# Side-chain swaps in an antibody Fv against a regulator of ribonuclease activity B domain-containing protein

The target is a regulator of ribonuclease activity B domain-containing protein.

Target sequence: MQNTSKTASTARDMAKFPTDSNGNMLWHMALEGDDLNRPREIQFSVIFSSQELALKFGEILLANNQKLSFCPYLENPEHPWEITAYPEMPASYDNIIGYQMLLENQARKFDGIYDGWYCPPQNL

Starting Fv, numbered sequentially along each chain: VH: EVQLVQSGAEVKKPGESLKISCKGSGYWFTDYWIGWVRQMPGKGLEWMGDIYPWHSNTYYSEKFKVQVTISADKSISTAYLQWSSLKASDTAMYYCARRDYSMNWPFDYWGQGTLVTVSS VL: DIVMTQTPLSLSVTPGQPASISCRSSQSLTLFGFELFLHWYLQKPGQSPQLLIYETSNKFEGVPDRFSGSGSGTDFTLKISRVEAEDVGVYYCMQTYQLPLTFGQGTKVEIK

Modelled complex:
């Protein structure tokens, strides 16, 4: 009969950290000691083909009290305008995916393309 | 101009089959959900289900899931609501309505309604 | 299922006076601080429903300025600043937060 004592403190919970790019990034943040349950500003980027379309999308965010920034985006000539949204929330997989889907849904009528998220380092 | 034109009123007996139609025009038919909404005489509105004609993805209210079939023929910009065996309790007005691709959007344009009367 | 409850179910209004209709949902319709999932319809006598207000507070094309919507979470309100004869009918709220899509019971507005 084998001893069933386990050392499980570093096991990856696949429900919290699926194996896609978002789950992998969050897992790496957790491994580096980030407390993902602590709310922080997370940056979500959407890019647009014209200034007018970007600003119309931005009006929806502002009407819903969502902090944003608007700037040129140099890495895509066909979509040179960027709106970044700054929701404050825990960095969970469900929050990242849910917010991405919300932005994609709202950007669709302005031909906006979701361009990813970034969670800047915090003074932890 | 966006229009949804439904097939005409139907008078049926219990046990008969029925297929009613909703033809969309003035927009890209495959880019919008078509929903079916029931209104029983003197009652409110009930969502029955939606279809997205591009991929024929279909969602039903649990109440109606076994009772009706929702389908579409995108080649003629037409959605359908179908019963294999009508009941007297199916007597109602049936509306089709379109809803934008985004699942949070409301029904913006509605058909004129199809009155279905089922009596012995 | 999300239950949508309207009050009052019936409303008699003197022409030119304001009207207010309440809609309450059985769970919050707010997503990440966004109020996008509550909409209002008017069904005039003998007609199909027509969209009045979408996403809580946005007037649909052609809707008169006397109509306004507000609310958040579980509590939403439709207001008519000055009721006119053409405003008679049944008003419904509807949620698109999750399937199944659900309507309120309706509020019948009449002129007295």
């Amino acid at each position: 009969m084998q001893n069933t004592s386990k050392t499980a403190s570093t096991a990856r919970d696949m429900a919290k950290f699926p194996t896609d790019s978002n789950g992998n990034m969050l897992w790496h943040m957790a491994l580096e000691g980030d407390d993902l349950n602590r709310p922080r500003e997370i940056q979500f980027s959407v890019i647009f083909s014209s200034q007018e379309l970007a600003l119309k999308f931005g009006e929806i965010l502002l009407a819903n009290n969502q902090k944003l920034s608007f700037c040129p985006y140099l890495e895509n000539p066909e979509h040179p305008w960027e709106i970044t949204a700054y929701p404050e929330m825990p960095a969970s997989y469900d929050n990242i995916i849910g917010y991405q889907m919300l932005l994609e849904n709202q950007a669709r009528k302005f031909d906006g393309i979701y361009d990813g998220w970034y969670c800047p380092p915090q003074n932890l | 101009e966006v229009q949804l034109v439904q097939s005409g009123a139907e008078v049926k007996k219990p046990g008969e089959s029925l297929k009613i139609s909703c033809k969309g025009s003035g927009y890209w038919f495959t880019d919008y959900w078509i929903g079916w909404v029931r209104q029983m005489p003197g009652k409110g509105l009930e969502w029955m289900g939606d279809i997205y004609p591009w991929h024929s993805n279909t969602y039903y209210s649990e109440k109606f899931k076994v009772q009706v079939t929702i389908s579409a023929d995108k080649s003629i910009s037409t959605a359908y609501l179908q019963w294999s065996s009508l009941k007297a309790s199916d007597t109602a007005m049936y509306y089709c309505a379109r809803r934008d691709y985004s699942m949070n959007w409301p029904f913006d344009y509605w058909g004129q309604g199809t009155l279905v009367t089922v009596s012995s | 299922d999300i239950v949508m409850t309207q009050t009052p179910l019936s409303l008699s209004v003197t022409p030119g006076q304001p009207a207010s209709i309440s809609c309450r949902s059985s769970q919050s319709l707010t997503l990440f601080g966004f109020e996008l999932f509550l909409h209002w319809y008017l069904q005039k006598p003998g007609q199909s429903p027509q969209l009045l207000i979408y996403e809580t507070s946005n007037k649909f094309e052609g809707v008169p300025d006397r109509f306004s919507g507000s609310g958040s979470g579980t509590d939403f309100t439709l207001k008519i600043s000055r009721v006119e004869a053409e405003d008679v009918g049944v008003y419904y709220c509807m949620q698109t937060y999750q399937l199944p899509l659900t309507f309120g019971q309706g509020t019948k507005v009449e002129i007295k």

Nothing here is measured: all structures and outcomes are computed predictions.

## Round 1

The swap is W to S at heavy position 105, and the predicted verdict is destabilizing for binding. The tryptophan, in CDR-H3, rests against target K109. Serine is probably too short to replace that contact, and the variant has no reliable placement on the target. The starting Fv remains the parent sequence.

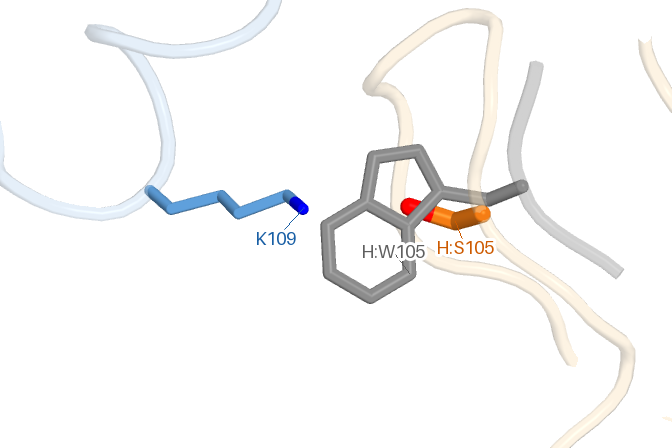
W to S at heavy position 105 near target K109, with the old side chain gray, the new one orange and the target blue. The close-ups each come from a single predicted structure, whose polar contacts are dashed; only those that persist from model to model count as bonds in the text.

## Round 2

Given Y to I at heavy position 101, the variant is expected to fall short of the parent sequence in binding the target. This CDR-H3 tyrosine lies against target R108, and with isoleucine the binding mode becomes uncertain. In this background, the interface may depend on the ring's broad contact with arginine.

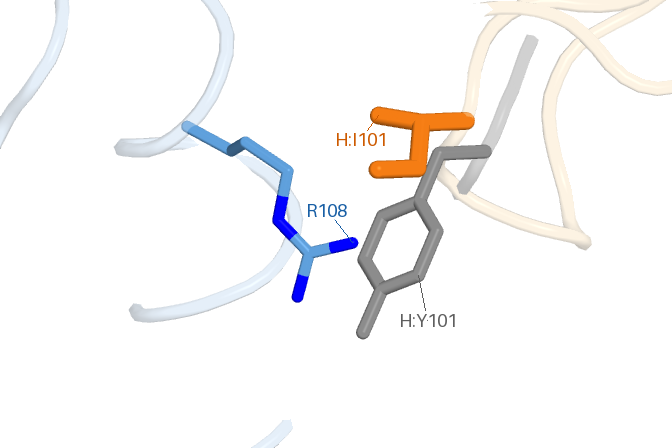
Y to I at heavy position 101, with target R108.

## Round 3

With L to A at light position 31, the binder's hold on the target is predicted to be weaker. The CDR-L1 leucine only grazes target L102, yet the alanine variant cannot be placed with confidence. So slight a contact hardly explains the loss; leucine may also support its own loop.

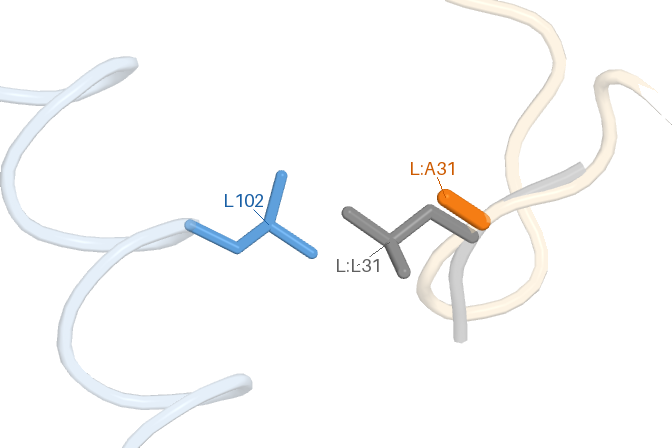
L to A at light position 31, overlaid on the parent's pose beside target L102.

## Round 4

The swaps are S to F at heavy position 102, W to N at heavy position 105 and T to N at light position 30. Together they are computed to destabilize binding.

In the parent, heavy S102 hydrogen-bonds to the backbone of target N105 and heavy W105 meets target K109, while light T30 makes no lasting contact. No dependable complex emerges for the variant. Phenylalanine lacks serine's hydroxyl, but the blame cannot be assigned to one swap.

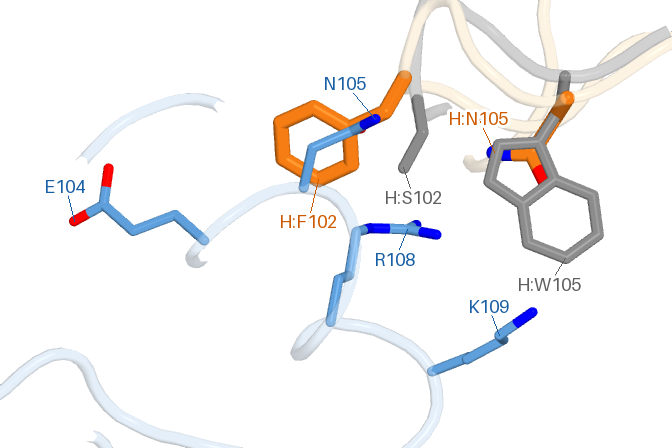
S to F at heavy position 102 and W to N at 105, overlaid on the parent's pose with target E104, N105, R108 and K109.

## Round 5

Given N to H at heavy position 104, W to Q at heavy position 105 and F to N at light position 32, the variant is expected to bind less well than the parent sequence.

Heavy N104 only brushes target N105 and Q106, whereas light F32, in CDR-L1, nestles among target M89, N95, G98, Y99 and L102. The variant's docking is uncertain. A small amide plausibly suits that largely hydrophobic patch poorly, though losing tryptophan beside target K109 may also matter.

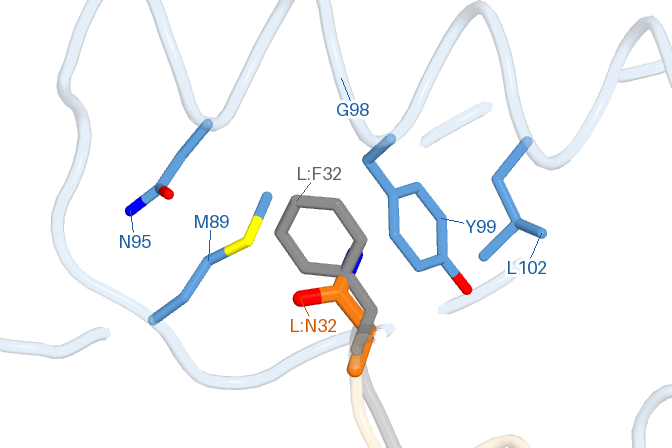
F to N at light position 32, overlaid on the parent's pose with target M89, N95, G98, Y99 and L102.

## Round 6

The swap is F to T at light position 34, and it is predicted to destabilize binding. This CDR-L1 ring sits against target L61, N64, Q66, Y99 and L102. Threonine probably cannot cover that surface, and the variant finds no convincing orientation. The starting Fv is still the parent sequence.

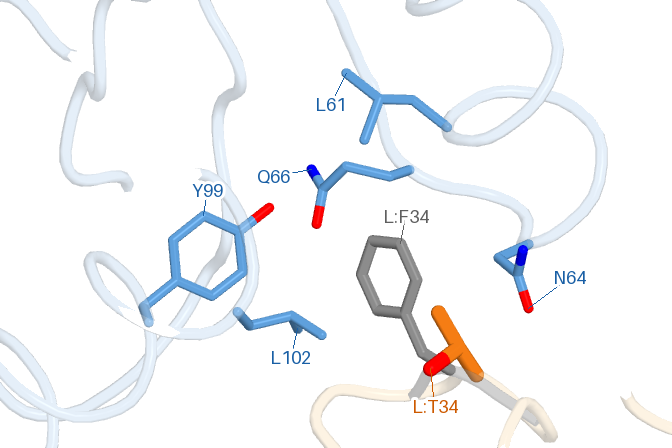
F to T at light position 34, overlaid on the parent's pose with target L61, N64, Q66, Y99 and L102.

## Round 7

With M to D at heavy position 103, the binder's modelled hold on the target is far stronger. Methionine, in CDR-H3, scarcely reaches target N105, whereas aspartate hydrogen-bonds to it through its own backbone. Meanwhile, heavy D100 loses its salt bridge to target R108.

A backbone bond needs no particular side chain, so aspartate may act by settling the loop or by adding negative charge near target R108 and K109. This variant becomes the parent sequence.

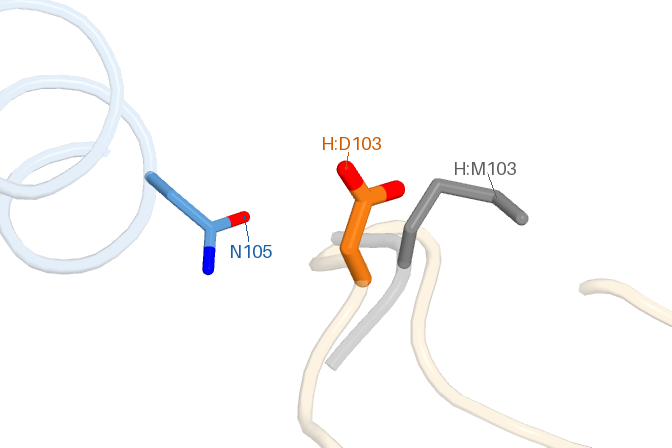
M to D at heavy position 103, with target N105.

## Round 8

Given S to T at heavy position 102, W to Q at heavy position 105 and E to Q at light position 35, the variant is expected to bind about as well as the parent sequence.

Heavy T102 leans on target N105 without serine's hydrogen bond, and heavy Q105 only skims target K109. Light Q35 keeps the bond from its backbone to target N64, which should not require a charge. The tryptophan appears dispensable in this combination, but none of the swaps is kept.

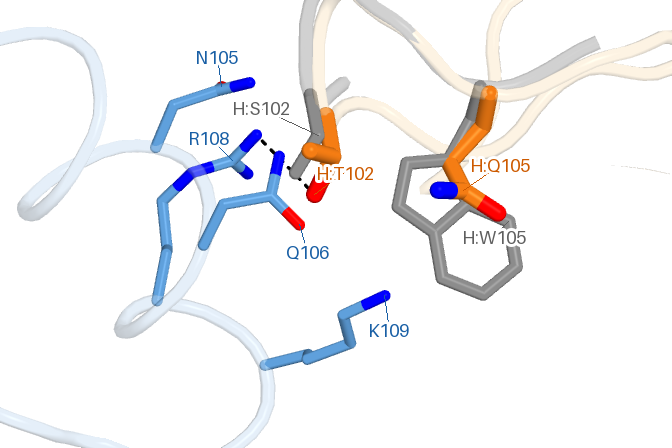
S to T at heavy position 102 and W to Q at 105, with target N105, Q106, R108 and K109.

## Round 9

With S to G at heavy position 102, N to T at heavy position 104 and L to I at light position 36, the predicted hold is weaker.

In the current parent, heavy N104 hydrogen-bonds to target N105 and Q106. Those bonds disappear, as do the ones from heavy S102 and D103 to target N105. Light I36 contacts target Q106 as leucine does, so the broken CDR-H3 network is the likelier cause.

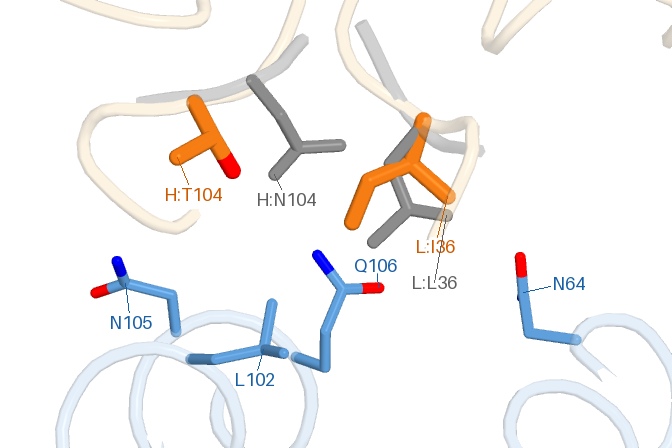
L to I at light position 36 and N to T at heavy position 104, with target N64, L102, N105 and Q106.

## Round 10

The swaps are Y to E at heavy position 101, F to Y at light position 34 and E to A at light position 55. The predicted verdict is roughly neutral for binding.

Heavy E101 still lies against target R108. Light Y34 preserves the ring's contacts and adds a hydrogen bond to target Y99. In CDR-L2, the salt bridge from light E55 to target K109 goes, while heavy D100 forms one with that lysine. Gains and losses may cancel, and the parent sequence stands.

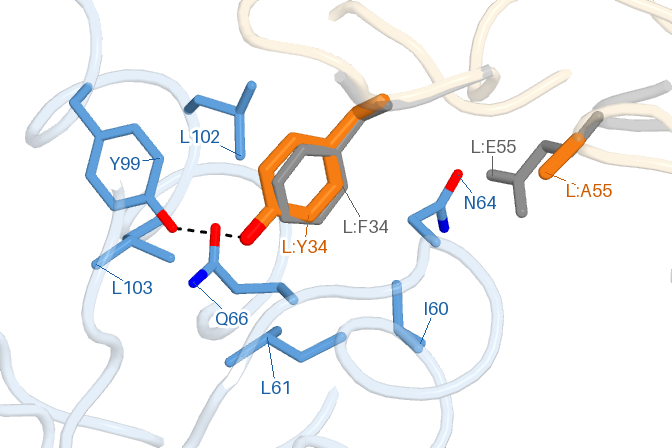
F to Y at light position 34 and E to A at 55, with target residues including L61, N64, Y99 and L102.

## Round 11

Given Y to M at heavy position 101, G to R at light position 33 and E to S at light position 55, binding is expected to fall short of the parent's.

Heavy M101 stays against target R108. Light G33 lightly touches target N64, and its arginine replacement hydrogen-bonds to the backbone of target N65. That gain may be outweighed by losing both the light E55 salt bridge to target K109 and the heavy D103 bond to target N105.

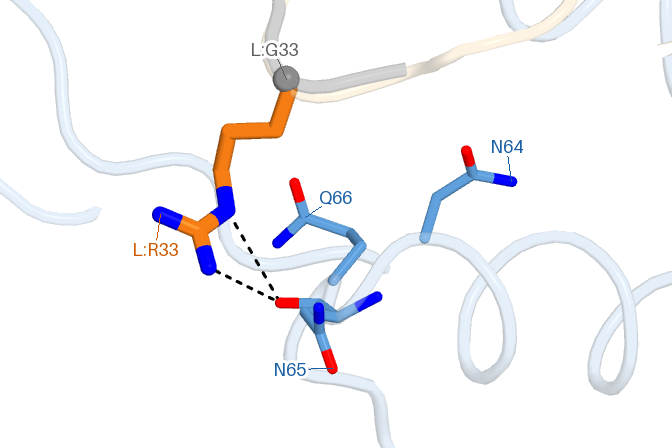
G to R at light position 33, with target N64, N65 and Q66.

## Round 12

With W to T at heavy position 28, H to N at heavy position 55 and Y to I at heavy position 101, the computed hold is stronger.

Heavy positions 28 (CDR-H1) and 55 (CDR-H2) have no consistent target contact before or after. Heavy I101 takes over tyrosine's contact with target R108, and light E55 loses its salt bridge to target K109. These contacts do not explain the gain. The same isoleucine fares worse in round 2, so its companions or the presence of heavy D103 may make the difference. All three swaps enter the parent sequence.

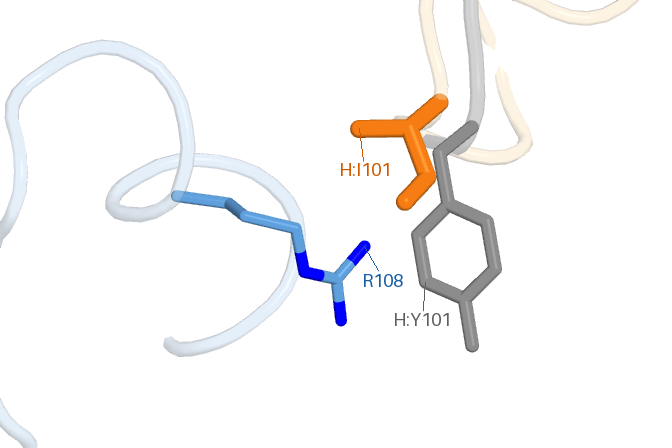
Y to I at heavy position 101, with target R108.

## Round 13

The swap is D to L at heavy position 103, and the predicted verdict is strongly destabilizing for binding. The backbone hydrogen bond to target N105 gives way to a glancing contact, like methionine's. Both hydrophobic residues fare much worse than aspartate, suggesting a preference for a short, acidic side chain.

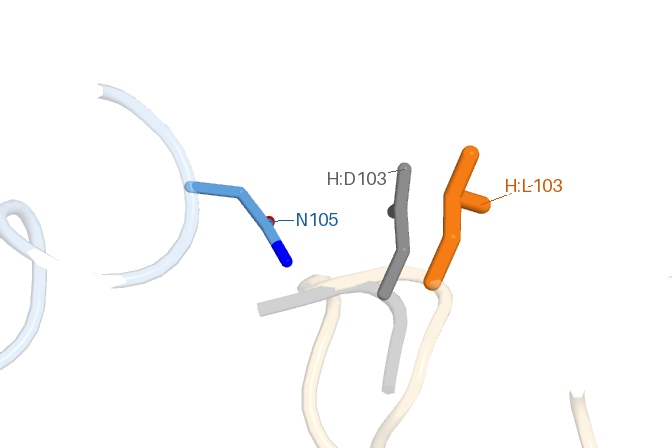
D to L at heavy position 103, with target N105.

## Round 14

Given K to R at light position 59, the variant is expected to roughly equal the parent sequence in binding. Neither residue engages the target steadily from this CDR-L2 site, and the charge is conserved. The swap is not kept.

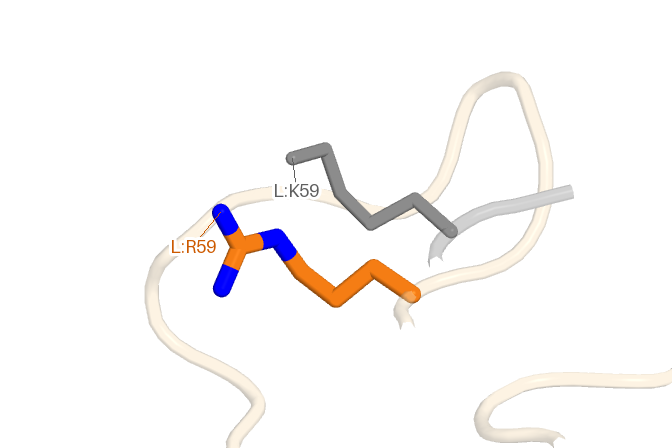
K to R at light position 59, with no target residue near enough to draw.

## Round 15

With W to D at heavy position 105, the predicted hold is stronger. Tryptophan's packing against target K109 becomes a salt bridge. Heavy D100 and I101 now also rest against that lysine, and the backbone of heavy I101 hydrogen-bonds to target R108.

Charge pairing plausibly offers what serine, asparagine and glutamine cannot, although those appear in different backgrounds. The swap joins the parent sequence.

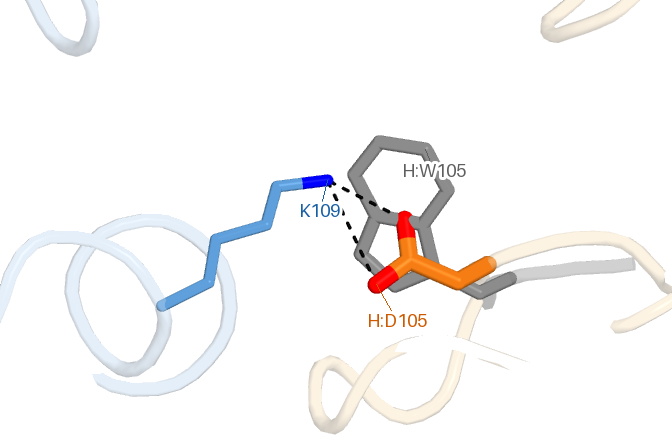
W to D at heavy position 105, with target K109.

## Round 16

The swap is F to Q at light position 34, and it is computed to destabilize binding severely. Without the ring against target L61, N64, Q66, Y99 and L102, no trustworthy arrangement emerges. Taken with the threonine and tyrosine variants, this suggests that the site favors an aromatic side chain.

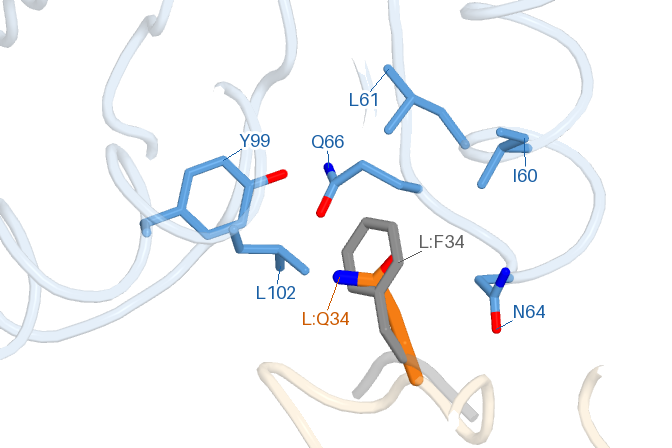
F to Q at light position 34, overlaid on the parent's pose with target I60, L61, N64, Q66, Y99 and L102.

## Round 17

Given L to Q at light position 36, the variant is expected to fall far short of the parent sequence in binding. This CDR-L1 residue trades packing against target Q106 for a hydrogen bond to it, and light F34 loses contact with target Y99. The new bond apparently cannot repay the disturbed packing, and leucine stays.

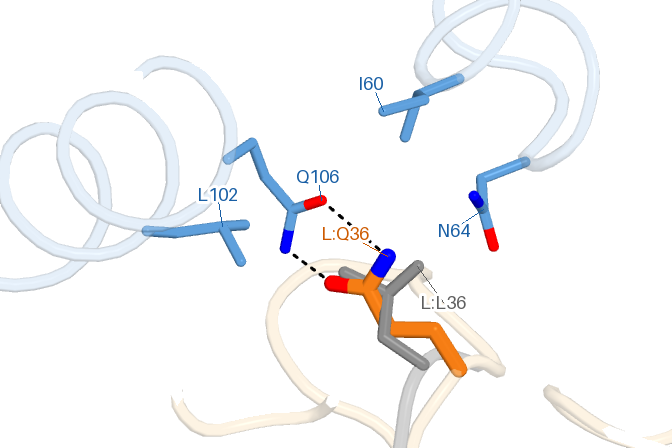
L to Q at light position 36, with target I60, N64, L102 and Q106.

## The resulting design

The best design is the round 15 variant, predicted to bind far better than the start, with a confidently modelled interface. Its swaps are all in the heavy chain: W to T at position 28, H to N at 55, Y to I at 101, M to D at 103 and W to D at 105.

Final sequence: VH: EVQLVQSGAEVKKPGESLKISCKGSGYTFTDYWIGWVRQMPGKGLEWMGDIYPWNSNTYYSEKFKVQVTISADKSISTAYLQWSSLKASDTAMYYCARRDISDNDPFDYWGQGTLVTVSS VL: DIVMTQTPLSLSVTPGQPASISCRSSQSLTLFGFELFLHWYLQKPGQSPQLLIYETSNKFEGVPDRFSGSGSGTDFTLKISRVEAEDVGVYYCMQTYQLPLTFGQGTKVEIK

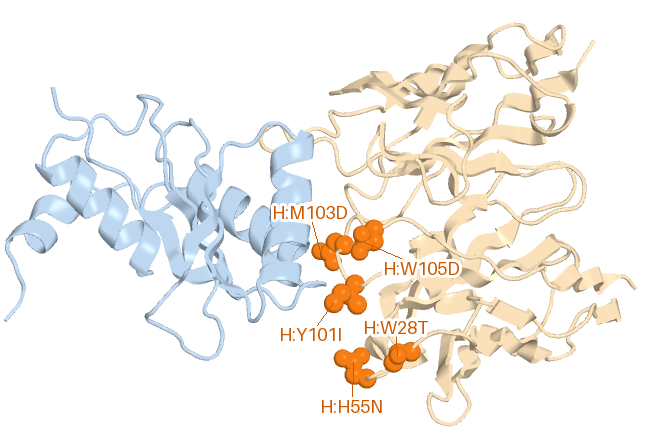
The whole final complex, with the target pale blue, the binder pale orange and side chains that differ from the start as orange spheres.

## What the predictions favor

In CDR-L1, the predictions favor hydrophobic coverage around target Y99 and L102. That means phenylalanine, or possibly tyrosine, at light position 34, flanked by leucines at 31 and 36. Light F32 also covers this surface, though no swap tests it alone. Light E35 reaches target N64 through its backbone, so its charge seems less important.

In CDR-H3, they favor small polar and acidic residues facing the target's helix. Heavy S102, D103 and N104 hydrogen-bond to target N105, and heavy N104 also bonds to target Q106. In the final complex, heavy D103 forms a salt bridge with target R108, and heavy D105 with target K109. Heavy position 101 packs against target R108 with various side chains once heavy D103 is present.

The predictions argue against trimming the light chain's hydrophobic contacts or replacing them with small polar groups or amides, even to gain a hydrogen bond. They also disfavor hydrophobic residues at heavy position 103 and combinations that break the hydrogen-bond network around target N105.